# Tuning an antibody against a bacterial DoxX family protein

Our target was a bacterial DoxX family protein: MAWSLLLIRFLAGIFLANGIPHFVHGVSGKPFPSPFAQPPGVGNSSPVVNVLWGSANFVGGCLLLGAMSPYQPGYNGETAALALGALTLALGLAWHFGRVQAARGET

Our starting antibody Fv, with heavy (HC) and light (LC) chains each numbered sequentially, was: VH: EVQLVESGGGLVQPGGSLRLSCAASGYNLSTDAIHWVRQAPGKGLEWVGYNYPGDGFTNYNEKFKGRFTISSDKSKNTAYLQMNSLRAEDTAVYYCSRPGLNYGLRYWGQGTLVTVSS VL: DIQMTQSPSSLSASVGDRVTITCRASQAIYNSLAWYQQKPGKAPKLLIYSASNLLTGVPSRFSGSGSGTDFTLTISSLQPEDFATYYCQENFSYPWTFGQGTKVEIK

Predicted structure:
């Protein structure tokens, strides 16, 4: 298993996980922080901006799943790398957005 | 019960400095942000900034960046507002406030008056 | 920066009157709006959060409505203790900004 393939699946997991909070808030009609807000990642962006950003992250993740070779789901290193990337980012998002939302009273 | 008590206000000359304190009780300061809001006499409310004592993150209204510094000391359960290069237009009552679980500034101190005058 | 404009700047009303105060944001803030009551010499008191949610302990004669850019605070039957200055405040983006205030006085 090539290191570059494992890295690509890890990055795919990162992008897929990052898309989730933005897409979910956006389709629920709720503002949420994005890189396009003031300050970036701290201020709120509109629901539409969050749908677009979430969708872009999802598309990027899907493209990385198709990179180098077709993704083979199952009990293998590719799936472990994907899951680890997603979990790593999800924990980072929980920490970051926990602080950001505490400033607004959303804890 | 959550209580916030400001102190350190007083009379200061233009160009001077003053440090305000916000003593918190009834909760652990590190779990929530502390906001500073000011009100000039007979005027409306103006947001100054906040500090999240849990990790020290601070966000300022650009109007005050460079002159005002918001900080906290978790061991004393106290937040601070350091004001430098004070001007007459900085004369105001300064409040510290904490959000509730409800997105609003739920808990307020009584305010402390800062007067900047020759 | 978001500009919050309240109307009217002051009003005179009698006990029992229905009072309406409006607040307009310079851009969409969705439901990220709070209303405060302030009496002379006292700190502001939160009445309404997220545009329409009444804080526990605030009398039911207070109500908030609106989303996007136009918001309304309504007092259905004005009481003697309601003579105060009222502020709207957006918490959508930083810096947080307040309306200029609406003073409610005895007619």
């Amino acid at each position: 298993m090539a290191w570059s393939l494992l890295l690509i699946r890890f990055l795919a997991g990162i992008f897929l996980a990052n898309g989730i909070p933005h897409f979910v808030h956006g389709v629920s009609g709720k503002p949420f922080p994005s890189p396009f807000a003031q300050p970036p990642g701290v201020g709120n962006s509109s629901p539409v901006v969050n749908v677009l950003w979430g969708s872009a992250n999802f598309v990027g993740g899907c493209l990385l799943l198709g990179a180098m070779s077709p993704y083979q789901p199952g009990y293998n290193g590719e799936t472990a790398a994907l899951a680890l990337g997603a979990l790593t980012l999800a924990l980072g998002l929980a920490w970051h957005f926990g602080r950001v939302q505490a400033a607004r009273g959303e804890t | 019960e959550v209580q916030l008590v400001e102190s350190g206000g007083g009379l200061v000359q233009p160009g001077g400095s003053l440090r305000l304190s916000c003593a918190a009780s009834g909760y652990n300061l590190s779990t929530d942000a502390i906001h500073w809001v000011r009100q000039a006499p007979g005027k409306g409310l103006e947001w100054v900034g906040y500090n999240y004592p849990g990790d020290g993150f601070t966000n300022y209204n650009e109007k005050f960046k460079g002159r005002f510094t918001i900080s906290s000391d978790k061991s004393k359960n106290t937040a601070y507002l350091q004001m430098n290069s004070l001007r007459a237009e900085d004369t105001a009552v300064y409040y510290c406030s904490r959000p509730g679980l409800n997105y609003g500034l739920r808990y307020w101190g009584q305010g402390t008056l800062v007067t900047v005058s020759s | 920066d978001i500009q919050m404009t309240q109307s009217p700047s002051s009003l005179s009303a009698s006990v029992g009157d229905r009072v309406t105060i409006t607040c307009r944001a310079s851009q969409a803030i969705y439901n990220s709006l709070a209303w405060y009551q302030q009496k002379p010499g006292k700190a502001p008191k939160l009445l309404i959060y997220s545009a329409s949610n009444l804080l526990t302990g605030v009398p039911s004669r207070f109500s908030g409505s609106g989303s996007g850019t136009d918001f309304t605070l309504t007092i259905s039957s004005l009481q003697p203790e309601d003579f105060a200055t009222y502020y709207c405040q957006e918490n959508f983006s930083y810096p947080w900004t307040f309306g200029q205030g609406t003073k409610v006085e005895i007619k």

Every structure and every effect on binding here was predicted by computation rather than measured.

## The heavy chain opposite target Arg99 and Ala103

We began with HC p.Tyr50Asp and HC p.Tyr52Leu. The first tyrosine had rested on target Ala103, the second on target Arg99 and Ala102. In this variant, the binder's predicted hold on the target was far weaker. No reliable bound structure emerged, so I could only suspect that losing both rings removed needed packing.

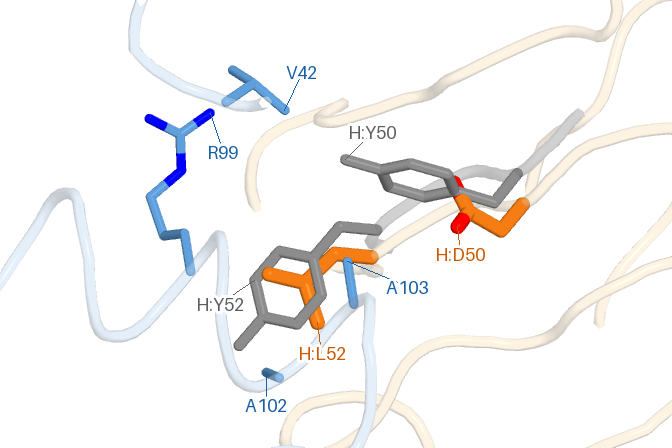
HC p.Tyr50Asp and p.Tyr52Leu near target Arg99, Ala102 and Ala103, with old side chains gray, new ones orange and target residues blue. Throughout, dashed lines are the polar contacts of just the one model drawn; the discussion ignores those that don't recur across predictions.

Next, HC p.Tyr52Arg changed only the ring against target Arg99 and Ala102. The bottom line was poorer predicted binding. The placement was uncertain, but a positive charge facing target Arg99 was plausibly repelled.

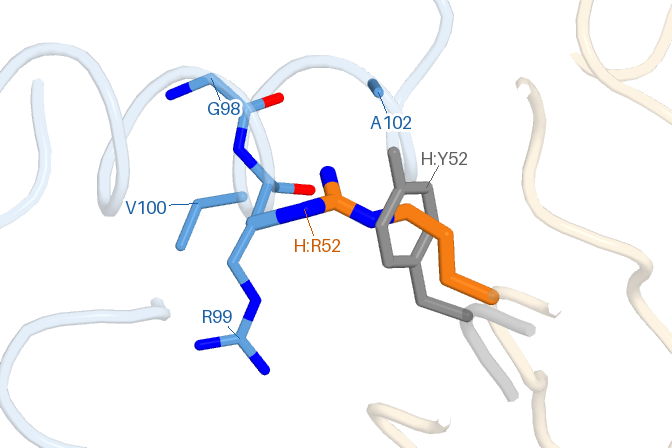
HC p.Tyr52Arg beside target Arg99 and Ala102.

## The light chain around target Asn44

HC p.Tyr50Val, at the target Ala103 contact, came with LC p.Phe92Trp. That phenylalanine had covered target Pro31, Asn44 and Ser45, while its backbone hydrogen-bonded to target Asn44 and Arg104. For this mutant, computed binding was sharply diminished, with no trustworthy geometry. Valine may have been too small, tryptophan too large, or both.

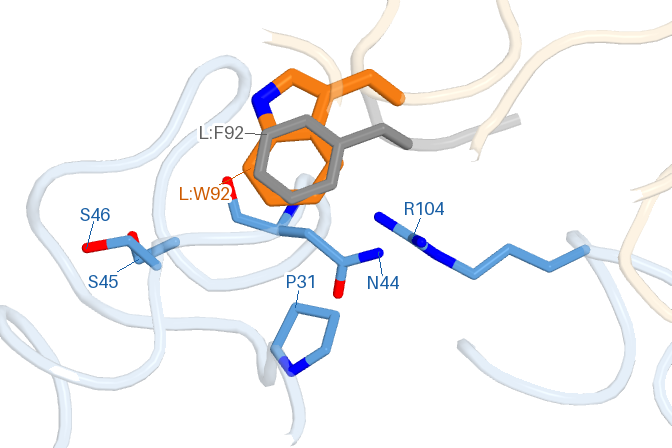
LC p.Phe92Trp among target Pro31, Asn44, Ser45 and Arg104.

LC p.Ser32Gly and LC p.Tyr94Phe changed a serine that grazed target Pro31 and Asn44, and a tyrosine lying on target Pro39 and Val42. If I had to sum up the prediction in a word, it'd be worse. Each mutation removed a hydroxyl, but without a dependable structure I couldn't say which mattered.

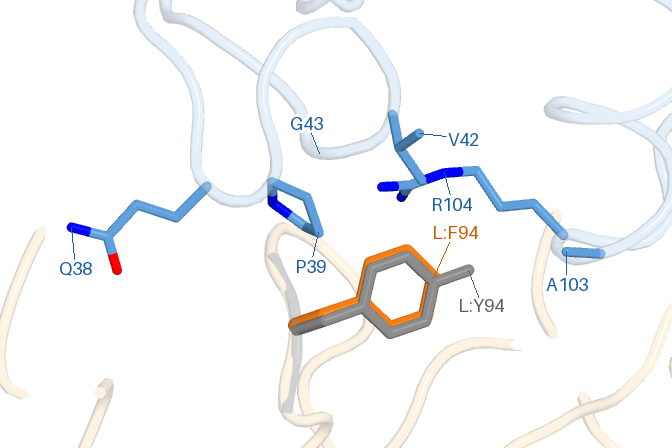
LC p.Tyr94Phe beside target Pro39 and Val42.

LC p.Phe92Ile, on its own, replaced the ring over target Pro31, Asn44 and Ser45. In this binder, it greatly reduced predicted binding and left the docking uncertain. Since isoleucine is hydrophobic too, the site probably needed phenylalanine's flat shape.

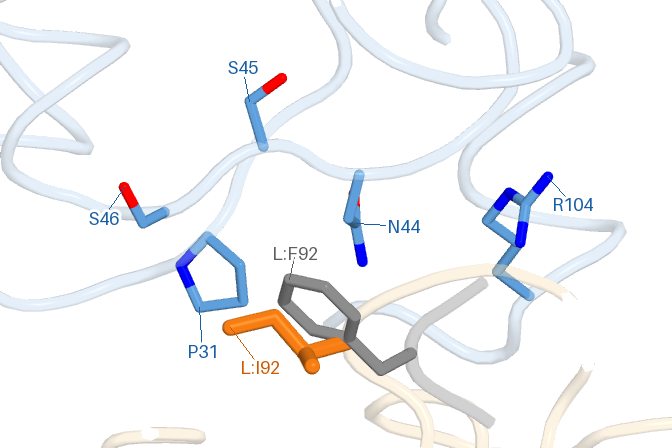
LC p.Phe92Ile facing target Pro31, Asn44 and Ser45.

LC p.Ser32Gln revisited the serine skimming target Pro31 and Asn44, alongside LC p.Asn91Glu, where the backbone had bonded to target Arg104. This variant's modelled binding outperformed the start, and it became our working design. LC Gln32 reached target Pro31 and hydrogen-bonded to target Asn44, although LC Phe92 lost a backbone bond to that asparagine. LC Glu91 kept the bond to target Arg104. Glutamine's reach may have helped, as may an acid near that arginine, though no salt bridge appeared.

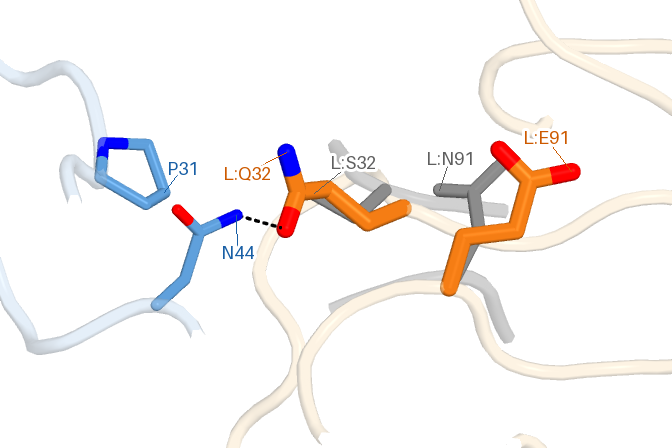
LC p.Ser32Gln and p.Asn91Glu with target Pro31 and Asn44.

## Target Ala102 and the surrounding rim

HC p.Ala33Val enlarged a residue that sat on target Ala103. In this variant, the predicted hold was stronger, and we carried the valine forward. It touched both target Ala102 and Ala103, while HC Tyr52 let go of target Ala102. The added methyl groups likely filled spare room against the helix.

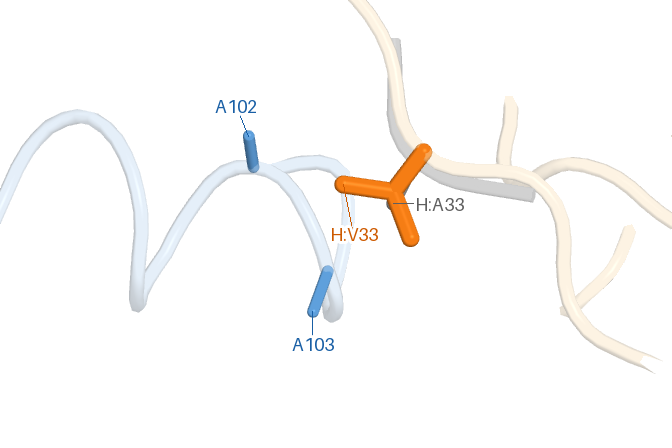
HC p.Ala33Val against target Ala102 and Ala103.

Then came HC p.Phe57Tyr, p.Gly100Asp and p.Leu101Trp. The phenylalanine had leaned on target Arg99, the glycine had brushed target Gly105, and the leucine had skimmed the target's tail, Gly105 to Thr107. The bottom line was poorer computed binding. HC Tyr57 stayed on target Arg99, HC Asp100 added little, and HC Trp101 settled on target Thr107. Those contacts didn't explain the decline.

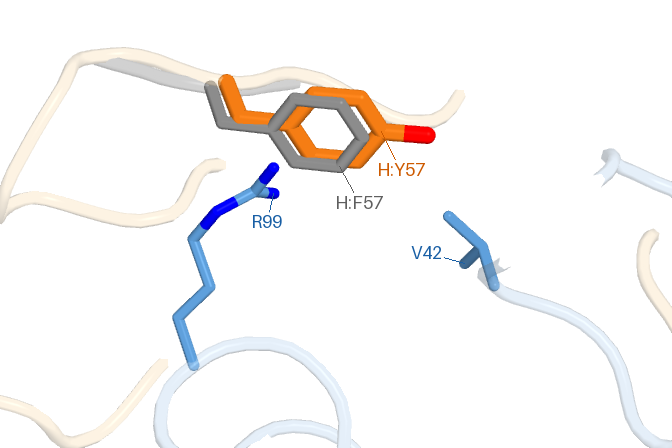
HC p.Phe57Tyr with target Val42 and Arg99.

HC p.Phe57Leu, at the target Arg99 contact, was combined with HC p.Asn102Gly and LC p.Gln32Met. The asparagine had grazed target Arg104 and Gly105; the glutamine had touched target Pro31 and bonded to target Asn44. For this mutant, predicted binding was diminished. HC Leu57 kept its contact and HC Gly102 gained a backbone bond to target Gly105, but LC Met32 offered packing alone. Losing glutamine's hydrogen bond, plus packing elsewhere on target Ala103 and Gly43, may have outweighed the gains.

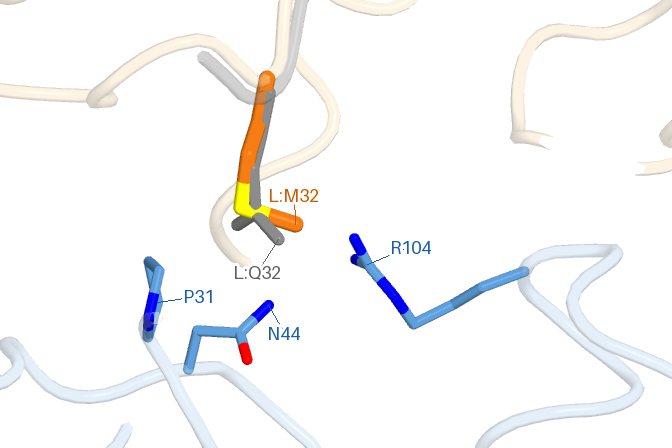
LC p.Gln32Met near target Pro31, Asn44 and Arg104.

HC p.Gly54Ile changed a position with no lasting target contact. In a word, the prediction was neutral, so we kept glycine. Isoleucine found no partner either, which probably explained why so little changed.

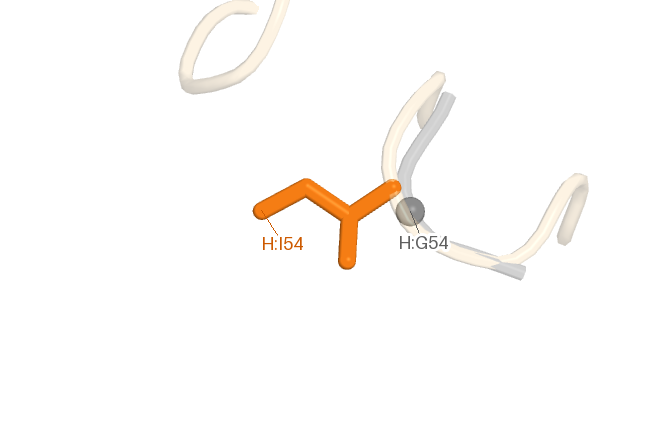
HC p.Gly54Ile, with no target residue close enough to draw.

HC p.Asn59Glu, LC p.Tyr30Arg and LC p.Ser93Asp each introduced a charge. The tyrosine had lain across target Pro31, Ser46 and Pro47; the asparagine had only brushed target Pro39 and Val42, and the serine target Gln38. In this binder, the trio greatly reduced expected binding. No convincing complex formed. I suspected the lost ring, since aromatics stack well on prolines, but couldn't isolate it.

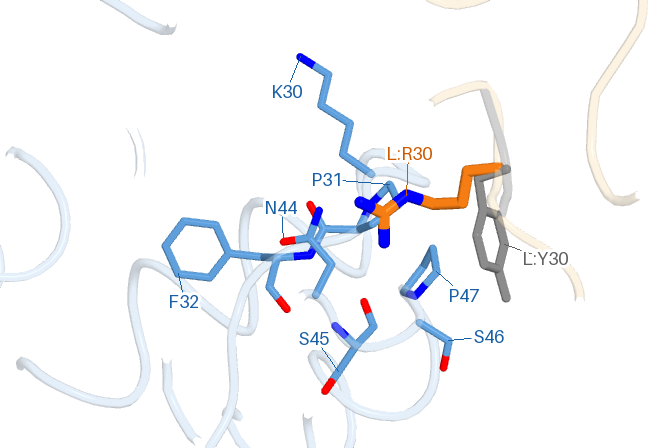
LC p.Tyr30Arg, overlaid on the earlier design's pose, near target Lys30, Pro31, Ser46 and Pro47.

## Along the target's helix and tail

HC p.Asp32Leu, p.Tyr52Asp and p.Phe57Tyr replaced an aspartate with no steady partner and two rings resting on target Arg99. This variant's predicted binding outperformed the working design, and we kept all three mutations. HC Leu32 met target Ala102, HC Asp52 took over the salt bridge to target Arg99 from HC Asp55, and HC Tyr57 shifted to target Val42. New hydrophobic contacts and a relocated charge pair may have worked together.

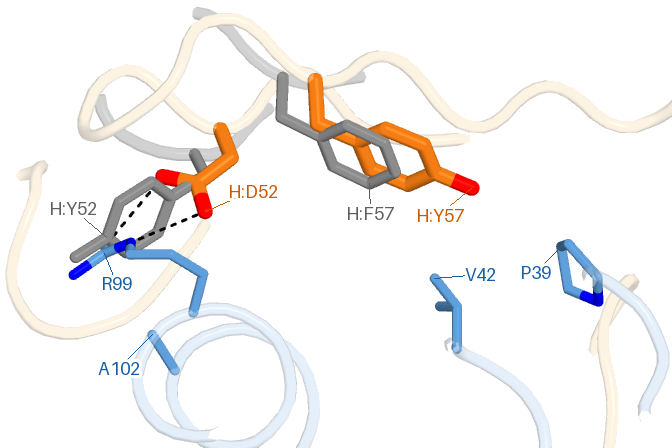
HC p.Tyr52Asp and p.Phe57Tyr among target Pro39, Val42, Arg99 and Ala102.

HC p.Pro99Phe and p.Leu101Asn changed a proline against target Arg104 and Gly105, and the leucine skimming the tail. In this variant, the modelled hold was weaker. HC Phe99 kept those contacts and added target Ala103, while HC Asn101 merely grazed target Glu106. The contacts gave no clear reason; perhaps proline's rigidity had shaped the loop.

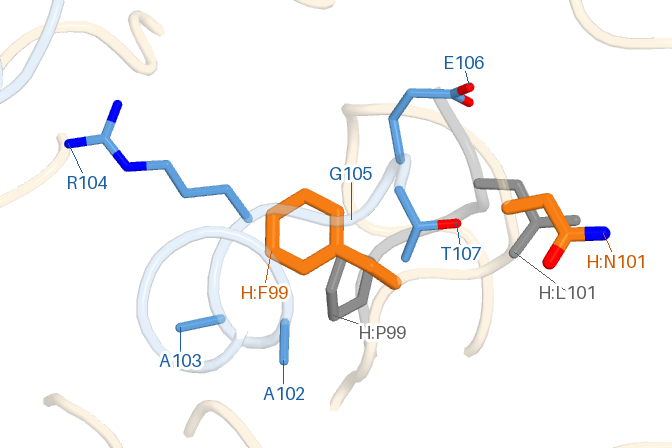
HC p.Pro99Phe and p.Leu101Asn along target Ala102 to Thr107.

We then tried HC p.Thr31Phe, p.Leu32Asp and p.Asp52Tyr. The threonine had lightly touched target Ala102, the leucine had pressed against it, and the aspartate had paired with target Arg99. The bottom line was poorer predicted binding. HC Phe31 found no stable contact, HC Asp32 scarcely reached target Ala102, and HC Tyr52 lay on target Arg99. HC Asp55 regained its salt bridge, but HC Tyr57 left target Val42. Undoing the previous arrangement was the likely cost.

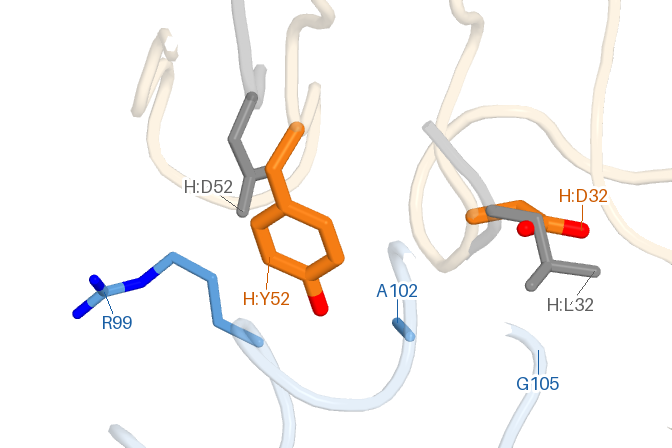
HC p.Leu32Asp and p.Asp52Tyr near target Arg99, Ala102 and Gly105.

HC p.Leu32Asp, p.Val33Ala and p.Leu101Gly altered two side chains on target Ala102 and the leucine beside the tail. For this mutant, computed binding was diminished. HC Asp32 and Gly101 made only glancing contacts. HC Ala33 retained target Ala103 but lost valine's packing and backbone bond to target Ala102, again suggesting that covering this alanine mattered.

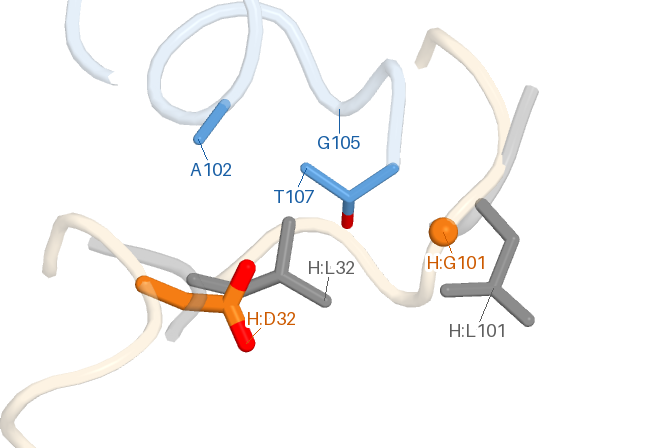
HC p.Leu32Asp and p.Leu101Gly with target Ala102, Gly105 and Thr107.

HC p.Leu32Ile, p.His35Tyr and p.Asp52Gly changed the leucine on target Ala102, a histidine bonded to target Ala103's backbone, and the acid paired with target Arg99. Summed up briefly, the prediction was far worse. HC Tyr35 kept the hydrogen bond, but HC Ile32 and Gly52 lost steady contact. HC Val33 also came off target Ala102, and LC Trp96 off target Arg104. The missing salt bridge and tyrosine's bulk may both have loosened the interface.

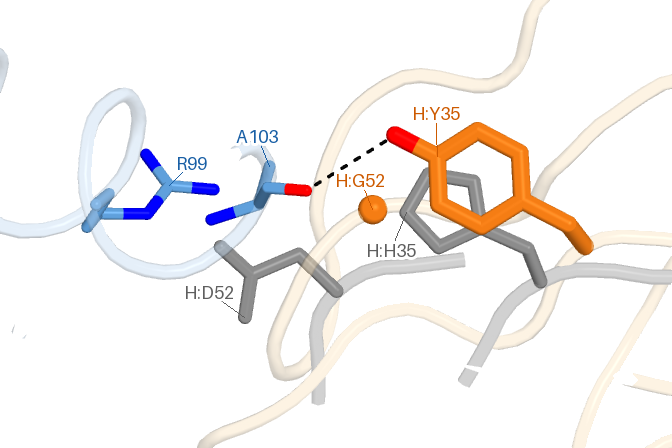
HC p.His35Tyr and p.Asp52Gly opposite target Arg99 and Ala103.

## The patch at target Pro31 and Pro47

HC p.Asn102Ile came with LC p.Tyr30Asp. By now the asparagine's backbone bonded to target Gly105, while the tyrosine still spanned target Pro31, Ser46 and Pro47. In this binder, the pair reduced predicted binding. The backbone bond vanished, LC Asp30 retained only target Pro31, and LC Phe92 slipped off that proline. Either mutation could have been responsible.

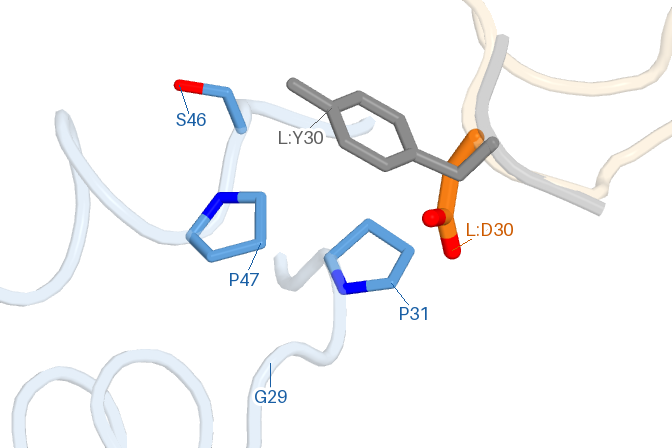
LC p.Tyr30Asp beside target Pro31, Ser46 and Pro47.

HC p.Tyr50Gly and LC p.Tyr30Arg replaced the rings on target Ala103 and on that proline patch, respectively. This variant's predicted binding underperformed the working design by a wide margin, and its placement was unresolved. Lost aromatic packing seemed likely, perhaps with repulsion from nearby target Lys30.

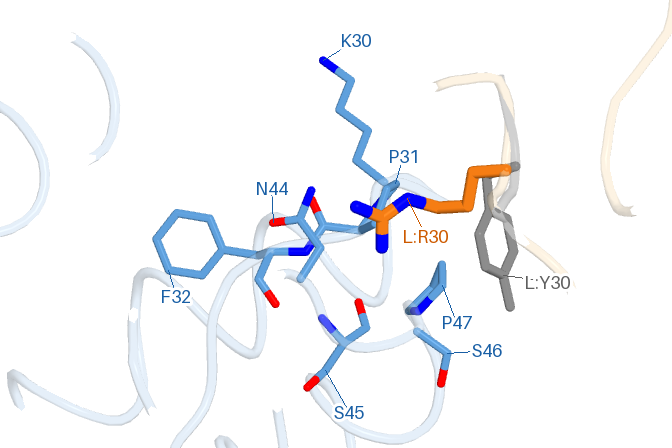
LC p.Tyr30Arg, superimposed on the earlier design's pose, with target Lys30, Pro31 and Pro47.

## The whole interface

The best design carried HC p.Asp32Leu, p.Ala33Val, p.Tyr52Asp and p.Phe57Tyr, plus LC p.Ser32Gln and p.Asn91Glu. Its interface was confidently modelled, and its predicted binding was far better than at the start.

Its sequence was: VH: EVQLVESGGGLVQPGGSLRLSCAASGYNLSTLVIHWVRQAPGKGLEWVGYNDPGDGYTNYNEKFKGRFTISSDKSKNTAYLQMNSLRAEDTAVYYCSRPGLNYGLRYWGQGTLVTVSS VL: DIQMTQSPSSLSASVGDRVTITCRASQAIYNQLAWYQQKPGKAPKLLIYSASNLLTGVPSRFSGSGSGTDFTLTISSLQPEDFATYYCQEEFSYPWTFGQGTKVEIK

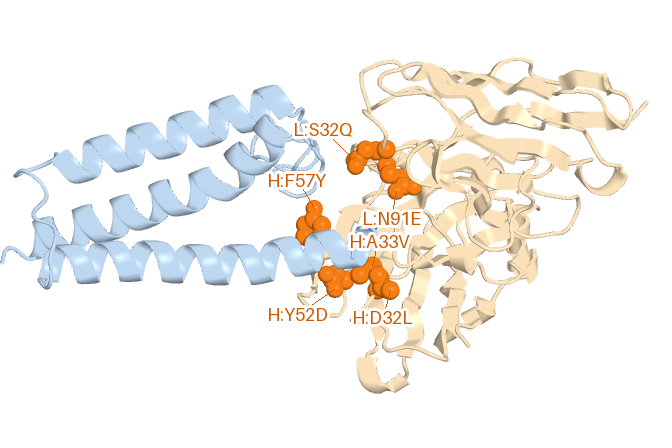
The final complex, with the target pale blue, the binder pale orange and side chains that differ from the start as orange spheres.

So what did this target want? Along its helix, the predictions favored modest hydrophobic side chains, HC Leu32 and Val33, over target Ala102 and Ala103, and an acid at HC 52 facing target Arg99. Along its loop, they favored aromatics: LC Tyr30 and Phe92 around target Pro31, and LC Tyr94 and HC Tyr57 on target Val42. They also favored a hydrogen-bonding glutamine at LC 32 for target Asn44, with LC Glu91, LC Trp96 and HC Pro99 around target Arg104. Among the gains, only HC Val33 was tested alone.

The predictions argued against arginine at HC 52 and against trading the LC Phe92 ring for isoleucine. They also favored leaving HC His35, Tyr50 and Pro99 and LC Tyr30 in place, although those were only ever changed alongside other mutations.